# Tuning a minibinder against a Hypocreales DUF427 protein

The target was a DUF427 domain-containing protein from the fungal order Hypocreales, and its sequence here may cover just one domain.

Target sequence: MSQSTDLAELASLLLKNGPRKVIPATRRVRVIYNRTVIVDSTKGSLVWEHDYYPFLYFPASEIQNCTLKNKQPVKGDGINRASVAELHVAADESRRIPAATTDRVVRFADDRSLGALTGLVRLEFKAMDQWLEEDVPIYVHPKDPAKRIEALPSSRTIEVRVDGTTVARAGFAVHLHEPRLPTRYYLPMGCLDQTVLRRSALVTKCPYKGDADYYDVVIGGVEYPNIVWYYRYPALECGALAGMACFYNEKVDILLDGVLLERPTR

Starting 84-residue minibinder: GRRRFSPHGQDDEELFFDFVEARFWLLFKAEMGKLSVDEVRRRVRELLDEVEERSSHQMAAQFREVYEDAERELDELERERRRR

A model of the two together, with the target as the first chain:
């Protein structure tokens, strides 16, 4: 199974159907390839190729410290309107950096009929070594600026039960609302029964919340793996989660103000 | 079943990215007639099963939403072809 996008087909699809949405990125973006800053620009565009998250595209003039060579033309309406391109960063002997090349680049022609794609260059996210928005590293893909996470402090009481056993009780929680996710309930770490927790080696990463560390719960020799998580260093917009832990509400019982909540489906 | 994972970098968002991209391309191939709708349904379901086995479950609802979106898109494609 190919894990790489066919860039000629991607370009062809975009020429045929257009992007779903394009907006200015309105932030400084740096892209690093082969220890070389090849983009340092405030003129990028966020381009939705599908509905779930955007990608960053740049005017060709914003690609620096490298050379681009068109390798495979892509036609729209019978005319070459894009190309798959090769990006080359020359060796820098004074810094002992060898040359590097990637073919994970699409260039769109400087043709006004292409609308918002006119003259843009797509650098495949995973083919670059580092991406920064302002001074913050970004991972996996650019954030959707319209995605809204709401972290709401709440004095409604929370009790958490695992297989009938109370493992946490709190008079305060942060209710986290995220698009397309069930509400998550974050409790102060001190409100968890520490005697049933075991640290897990699992770490998961989220560009919106940060890196999560996990606990297993063990009750009477029965192990419930990875059902508690917390963010040691939550992302800035999720700062209210600092010092808080969350149980996987699909797998536990949660009582909110004494009322047992229906578990989220799946 | 206990999930398999890397001690230092299992990345549910990378699984989500891989799933979204793979299913997007499968649907495009169905649209272009390079694969049948039935073949694409089977492959998208296989992708869902794989990511549900490998993920930490925090993102299960997101994987399911993407899967259900794909099913609706394939249903619409079948309807359009019946009209032609």
């Amino acid at each position: 199974m190919s894990q790489s996008t066919d860039l000629a087909e991607l370009a062809s699809l975009l020429l045929k159907n257009g992007p779903r949405k394009v907006i200015p990125a309105t932030r400084r973006v740096r892209v690093i390839y082969n220890r070389t800053v090849i983009v340092d620009s405030t003129k990028g565009s966020l381009v939705w190729e599908h509905d779930y998250y955007p990608f960053l595209y740049f005017p060709a003039s914003e690609i620096q410290n490298c050379t681009l060579k068109n390798k495979q033309p892509v036609k729209g309406d019978g005319i070459n309107r894009a190309s798959v391109a090769e990006l080359h960063v020359a060796a820098d002997e004074s810094r002992r950096i060898p040359a590097a090349t990637t073919d994970r680049v699409v260039r769109f022609a400087d043709d006004r009929s292409l609308g918002a794609l006119t003259g843009l260059v797509r650098l495949e996210f995973k083919a670059m070594d580092q991406w920064l928005e302002e001074d913050v590293p970004i991972y996996v893909h650019p954030k959707d600026p319209a995605k809204r996470i709401e972290a709401l402090p709440s004095s409604r009481t929370i009790e958490v039960r695992v297989d009938g056993t109370t493992v946490a009780r709190a008079g305060f929680a942060v209710h986290l609302h995220e698009p397309r996710l069930p509400t998550r309930y974050y409790l102060p770490m001190g409100c968890l029964d520490q005697t049933v927790l075991r640290r897990s080696a699992l770490v998961t990463k989220c560009p919106y919340k940060g890196d999560a560390d996990y606990y297993d719960v063990v009750i009477g020799g029965v192990e419930y793996p990875n059902i508690v998580w917390y963010y040691r260093y939550p992302a800035l917009e999720c700062g209210a989660l600092a010092g808080m832990a969350c149980f996987y509400n699909e797998k536990v019982d949660i009582l909110l103000d004494g009322v047992l909540l229906e578990r989220p489906t799946r | 079943g206990r999930r398999r994972f890397s001690p230092h970098g299992q990345d549910d968002e990378e699984l989500f990215f891989d799933f979204v991209e793979a299913r997007f391309w499968l649907l495009f191939k169905a649209e272009m007639g390079k694969l049948s709708v039935d073949e694409v349904r089977r492959r998208v379901r296989e992708l869902l099963d794989e990511v549900e086995e490998r993920s930490s479950h925090q993102m299960a609802a997101q994987f399911r939403e993407v899967y259900e979106d794909a099913e609706r898109e394939l249903d619409e494609l079948e309807r359009e072809r019946r009209r032609r």

All structures and binding outcomes described here were computed, not measured.

The site centred on a target loop bearing His50, Tyr52 and Tyr53, with Phe55, Lys126, Val140 and His141 nearby. On one side, a target helix presented Glu9, Leu10 and Leu13. The binder's first helix ran across these surfaces, while its third helix reached target Tyr52, Arg180 and Leu181.

Each variant was built on and compared with the current lead, meaning the best design up to that point.

## 1. Leu47→Met

Leu47→Met left predicted binding essentially unchanged, so the starting design remained the current lead. The leucine, in the binder's second helix, had touched only target Met1, and methionine found no lasting partner. That contact with the tip of the target chain probably contributed little.

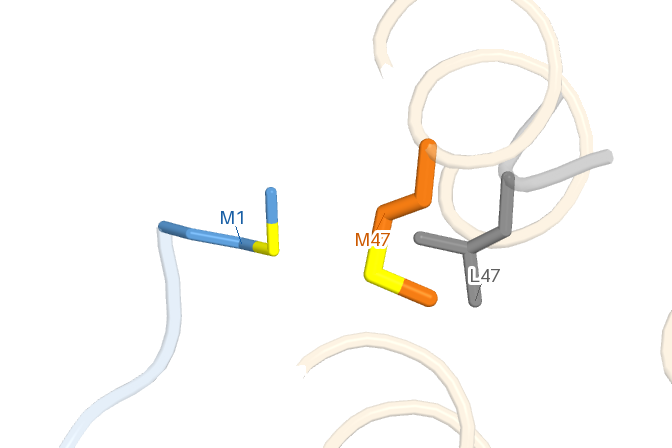
Leu47→Met beside target Met1, with the old side chain in gray, the new one in orange and the target residue in blue. In every panel, a dashed line is a polar contact in that particular model; the text counts only contacts that most of the models share.

## 2. Phe28→Ile

Phe28→Ile produced a far better predicted binder and became the current lead. From the binder's first helix, phenylalanine had reached only target Leu13, whereas isoleucine nestled against Glu9, Leu10 and Leu13. Binder Phe24 also gained contact with target Leu10 and Glu49, and binder Trp25 with target Asp6.

The compact, branched side chain probably let the two helices fit together more closely. That apparently outweighed a few losses elsewhere, including the hydrogen bond from binder Arg23 to target Tyr52.

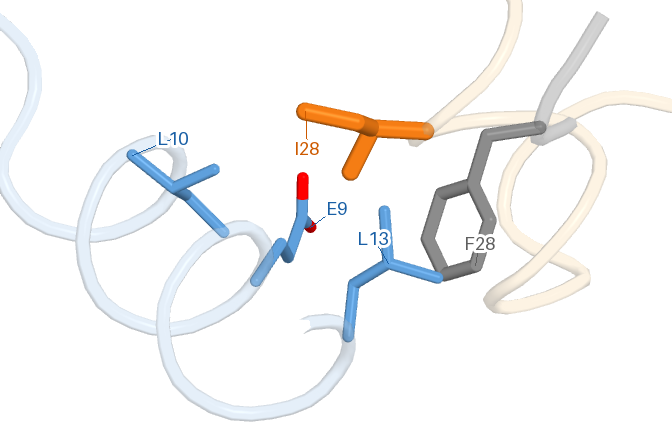
Phe28→Ile with target Glu9, Leu10 and Leu13.

## 3. Arg23→Ala/Glu31→Tyr/Asp69→Met

Together, Arg23→Ala/Glu31→Tyr/Asp69→Met were predicted to weaken binding greatly and were discarded. In the binder's first helix, Ala23 lost arginine's contact with target Tyr52, while Tyr31 stayed against target Leu13 but gave up glutamate's salt bridge to target Lys16. In the third helix, Met69 still touched target Tyr52 but lacked aspartate's hydrogen bond to it.

Binder Met32 also parted from target Leu13. The loss of polar pairings was a plausible cause, though no single mutation could be blamed.

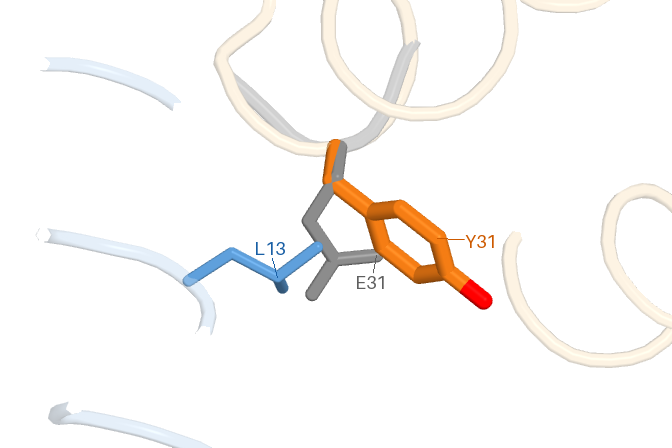
Glu31→Tyr with target Leu13, the old binder overlaid on the new pose.

## 4. Glu21→Met/Glu31→Asn/Glu73→Gln

The predicted effect of Glu21→Met/Glu31→Asn/Glu73→Gln was negative, and the current lead stood. Binder Glu21, in the first helix, had only grazed target Tyr53 in that model, and methionine settled against target His50 and Phe55. Binder Asn31 kept contact with target Leu13 but, being neutral, could not form the salt bridge to Lys16.

Binder position 73 skimmed target Arg20 before and after, while binder Asp69 came close to the similarly charged target Asp51. Poorer electrostatics may have outweighed the added packing.

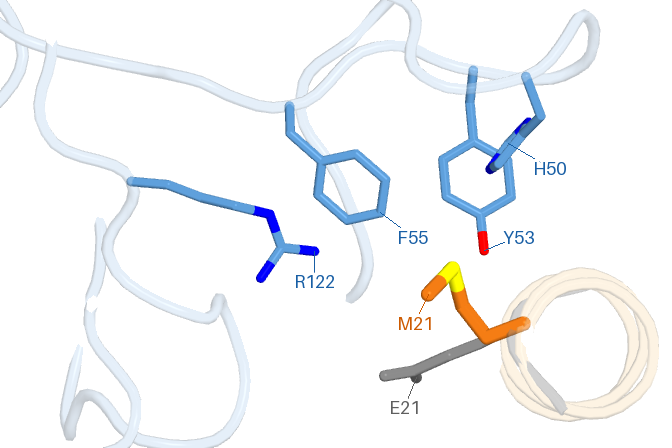
Glu21→Met with target His50, Tyr53, Phe55 and Arg122, the old binder overlaid on the new pose.

## 5. Asp69→Ser

Asp69→Ser made no appreciable difference to predicted binding and was not adopted. Like aspartate, serine hydrogen-bonded from the binder's third helix to target Tyr52. This suggested that a small polar group was enough here and the negative charge was dispensable.

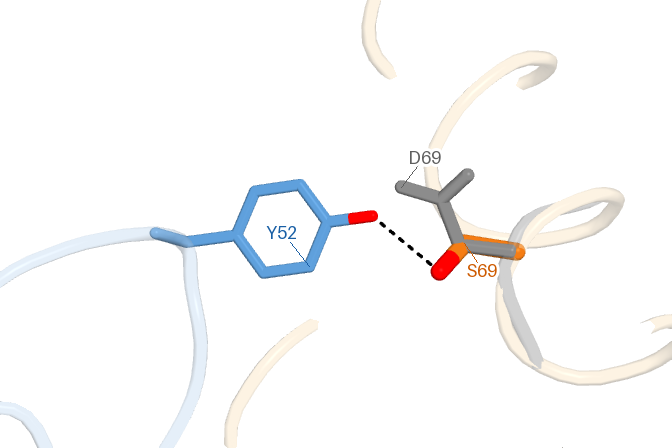
Asp69→Ser with target Tyr52, the old binder overlaid on the new pose.

## 6. Phe17→Tyr/Ile28→Gln/Met32→Leu

The variant Phe17→Tyr/Ile28→Gln/Met32→Leu was a poorer predicted binder and was dropped. All three mutations lay in the binder's first helix. Tyr17 preserved phenylalanine's contacts with target Tyr53, Val140 and His141, and added Phe55.

The losses lay along the target helix. Binder Gln28 retained only Leu13 of isoleucine's partners, binder Leu32 lost methionine's hold on target Glu9 and Leu13, and binder Phe24 left target Leu10 and Glu49. Looser hydrophobic packing was a likely explanation, although a cost from the new tyrosine could not be excluded.

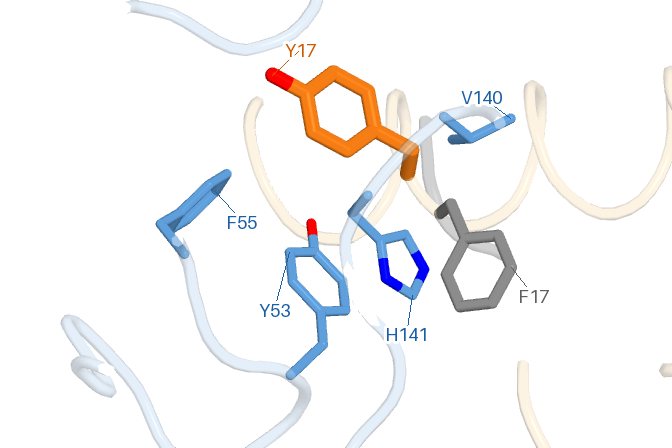
Phe17→Tyr with target Tyr53, Phe55, Val140 and His141.

## 7. His57→Pro/Gln58→Glu/Glu65→Arg

His57→Pro/Gln58→Glu/Glu65→Arg was predicted to strengthen binding, and all three mutations joined Ile28 in the current lead. They sat in the binder's third helix, where His57 and Gln58 had lacked stable target contacts in the preceding lead. Pro57 now brushed target Arg266, and Glu58 rested against target Leu181. Binder position 65 exchanged a glancing contact with target Tyr52 for a place near Arg180, bringing two positive charges together.

These contacts did not readily explain the gain. Proline and glutamate often suit the beginning of a helix, so they may have steadied the binder itself, but neither was tested alone.

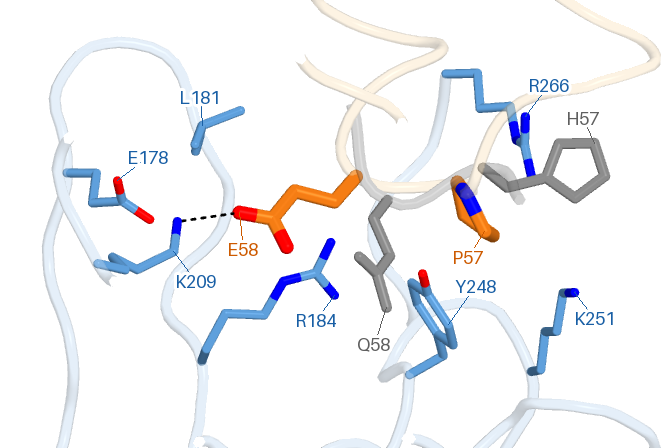
Gln58→Glu and His57→Pro with target residues including Leu181, Arg184, Tyr248 and Arg266, the old binder overlaid on the new pose.

## 8. Asp12→Ser/Phe24→Asn/Val66→Ile

Asp12→Ser/Phe24→Asn/Val66→Ile gave a poorer predicted binder and was set aside. Binder Phe24, midway along the first helix, had bridged the target's helix and central loop through Leu10, Leu13, Glu49 and His50. The smaller, polar asparagine reached only His50.

Binder Ser12 picked up a faint contact with target Lys205, and binder Ile66 leaned on target Tyr52 as valine had. Losing the aromatic bridge seemed the likeliest cause, though the salt bridge between binder Glu73 and target Arg20 also disappeared.

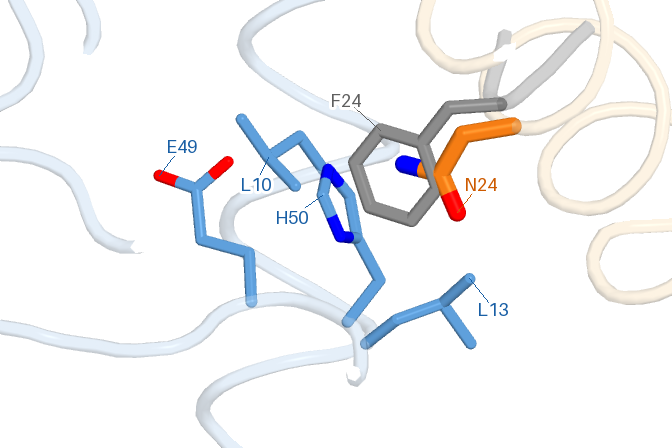
Phe24→Asn with target Leu10, Leu13, Glu49 and His50.

## 9. Asp18→Glu

The predicted effect of Asp18→Glu was neutral, and the current lead was retained. The aspartate, in the binder's first helix, had formed a salt bridge with target Lys126. With the longer glutamate, the binder shifted and this position had no consistent partner, suggesting that the bridge was not essential.

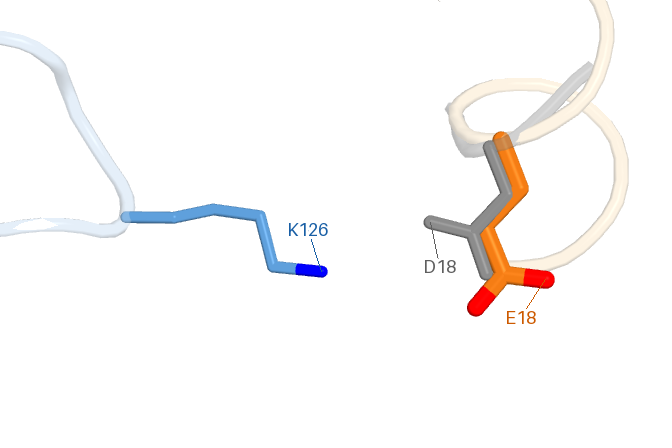
Asp18→Glu with target Lys126.

## 10. Arg4→Pro

With Arg4→Pro, predicted binding stayed about level, and the mutation was not kept. Neither residue engaged the target steadily from the binder's N-terminal loop, which probably explained why removing a charge and restricting the backbone mattered so little.

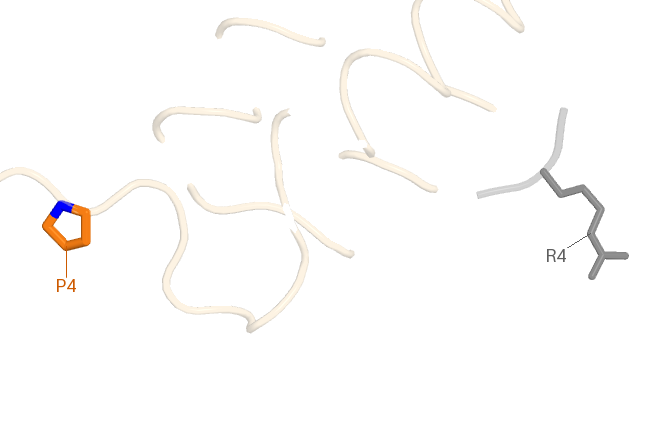
Arg4→Pro, with the old binder overlaid on the new pose and no target residue close enough to draw.

## 11. Glu21→Asn/Met32→Ile/Pro57→Ala

Glu21→Asn/Met32→Ile/Pro57→Ala yielded a far poorer predicted binder and was rejected. In the current lead, binder Glu21 hydrogen-bonded to target His50 and Tyr53 and lay against Phe55. The shorter asparagine scarcely reached Tyr53.

Binder Ile32 kept target Glu9 but lost methionine's contacts with Ser12 and Leu13, and binder Ala57 lost proline's light touch on target Arg266. The binder moved, and a new hydrogen bond from its Glu31 to target Asn17 evidently did not compensate. Disturbing the target's loop and helix contacts together may have accounted for the size of the drop.

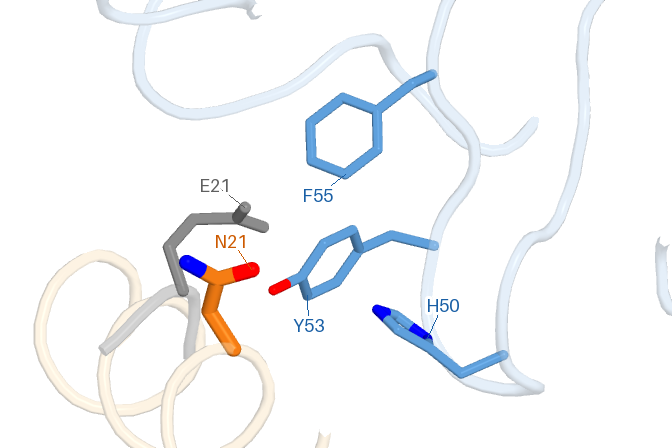
Glu21→Asn with target His50, Tyr53 and Phe55.

## 12. Glu21→Gly

On its own, Glu21→Gly was predicted to weaken binding, so glutamate stayed. Glycine made a backbone hydrogen bond to target Tyr53 but could not replace the side chain's interactions with His50, Tyr53 and Phe55. The pose changed, and binder Glu73 lost its salt bridge to target Arg20.

This single mutation isolated a contribution from binder position 21. The cost may have reflected both the missing contacts and glycine's tendency to destabilize helices.

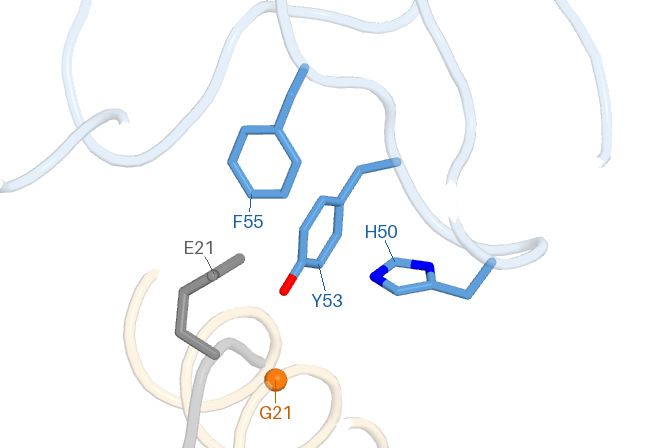
Glu21→Gly with target His50, Tyr53 and Phe55.

## 13. Arg2→Glu/Asp11→Gln/Phe17→Trp

Arg2→Glu/Asp11→Gln/Phe17→Trp had a strongly negative predicted effect and was not carried forward. Binder position 2 had no stable partner either way. Binder Gln11, in the loop before the first helix, lay along target Val203, Thr204 and Lys205 but lost aspartate's hydrogen bond to the Lys205 backbone.

Binder Trp17 gave up target Phe55 and Lys126 while gaining Pro207. In the shifted pose, binder Glu21 paired with target Lys126 and lost its hydrogen bonds to His50 and Tyr53. The bulkier ring may have displaced the helix, though its effect was not isolated.

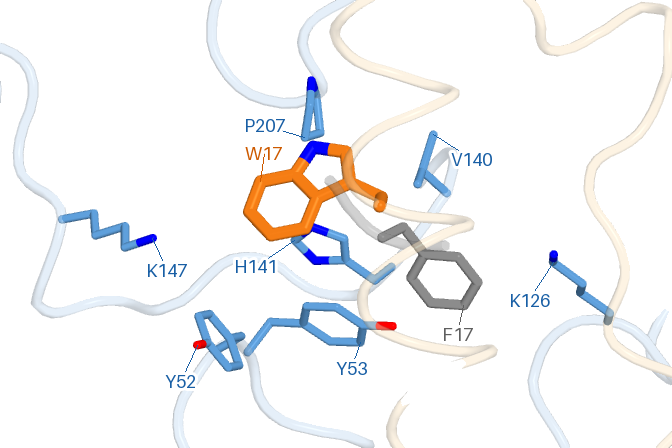
Phe17→Trp with target residues including Tyr53, Lys126, Val140, His141 and Pro207.

## 14. Phe17→Tyr/Glu21→Asp/Arg23→Glu

Phe17→Tyr/Glu21→Asp/Arg23→Glu was a poorer predicted binder, leaving the current lead in place. Binder Tyr17 gained a backbone hydrogen bond to target Tyr53 but lost Phe55 and Lys126. Binder Asp21 only grazed target Tyr53, and binder Glu23 lost arginine's contact with target Tyr52. As the binder shifted, its Phe24 also left target Leu13.

Aspartate preserved glutamate's charge but not its hydrogen bonds, hinting that reach mattered at position 21, although the other mutations may have shared the cost.

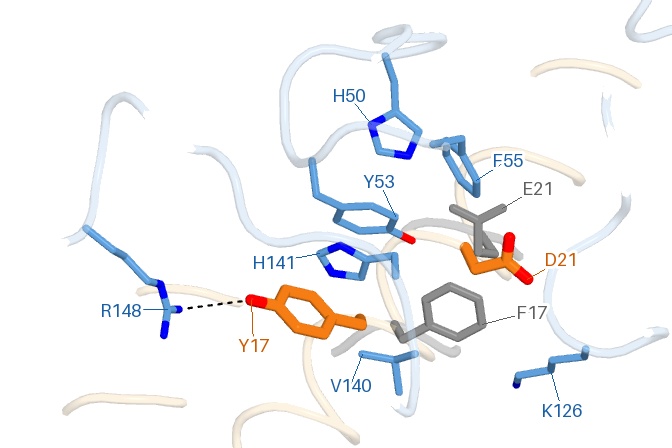
Phe17→Tyr and Glu21→Asp with target residues including His50, Tyr53, Phe55, Lys126, Val140 and His141.

## The final design

Variant 7 was the best overall, carrying Phe28→Ile/His57→Pro/Gln58→Glu/Glu65→Arg. It was a far better predicted binder than the starting design, and its interface was modelled with confidence.

Final sequence: GRRRFSPHGQDDEELFFDFVEARFWLLIKAEMGKLSVDEVRRRVRELLDEVEERSSPEMAAQFRRVYEDAERELDELERERRRR

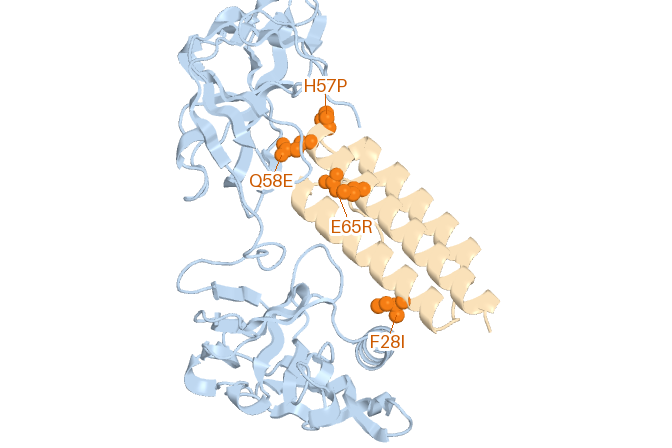
The final complex, with the target in pale blue, the binder in pale orange and side chains that differ from the start as orange spheres.

## What this target wants from a binder

The predictions favored an interface carried by the binder's first helix. The clearest preference was for compact, hydrophobic isoleucine at position 28, against target Leu10 and Leu13. Glutamate was favored at binder position 21, where it could reach target His50 and Tyr53. Combined mutations suggested, less directly, keeping the binder's phenylalanines at 17 and 24, a flexible methionine at 32, and an acidic residue at 31 opposite target Lys16.

In the binder's third helix, the predictions favored Pro57, Glu58 and Arg65 as a set, and accepted aspartate or serine at 69 as a hydrogen-bond partner for target Tyr52. Binder positions 4, 18 and 47 tolerated the substitutions tried.

On the same evidence, much of it from grouped mutations, the changes to avoid in the binder were shortening Glu21, putting polar residues at 24 or 28, enlarging the ring at 17, and removing the charge at 31.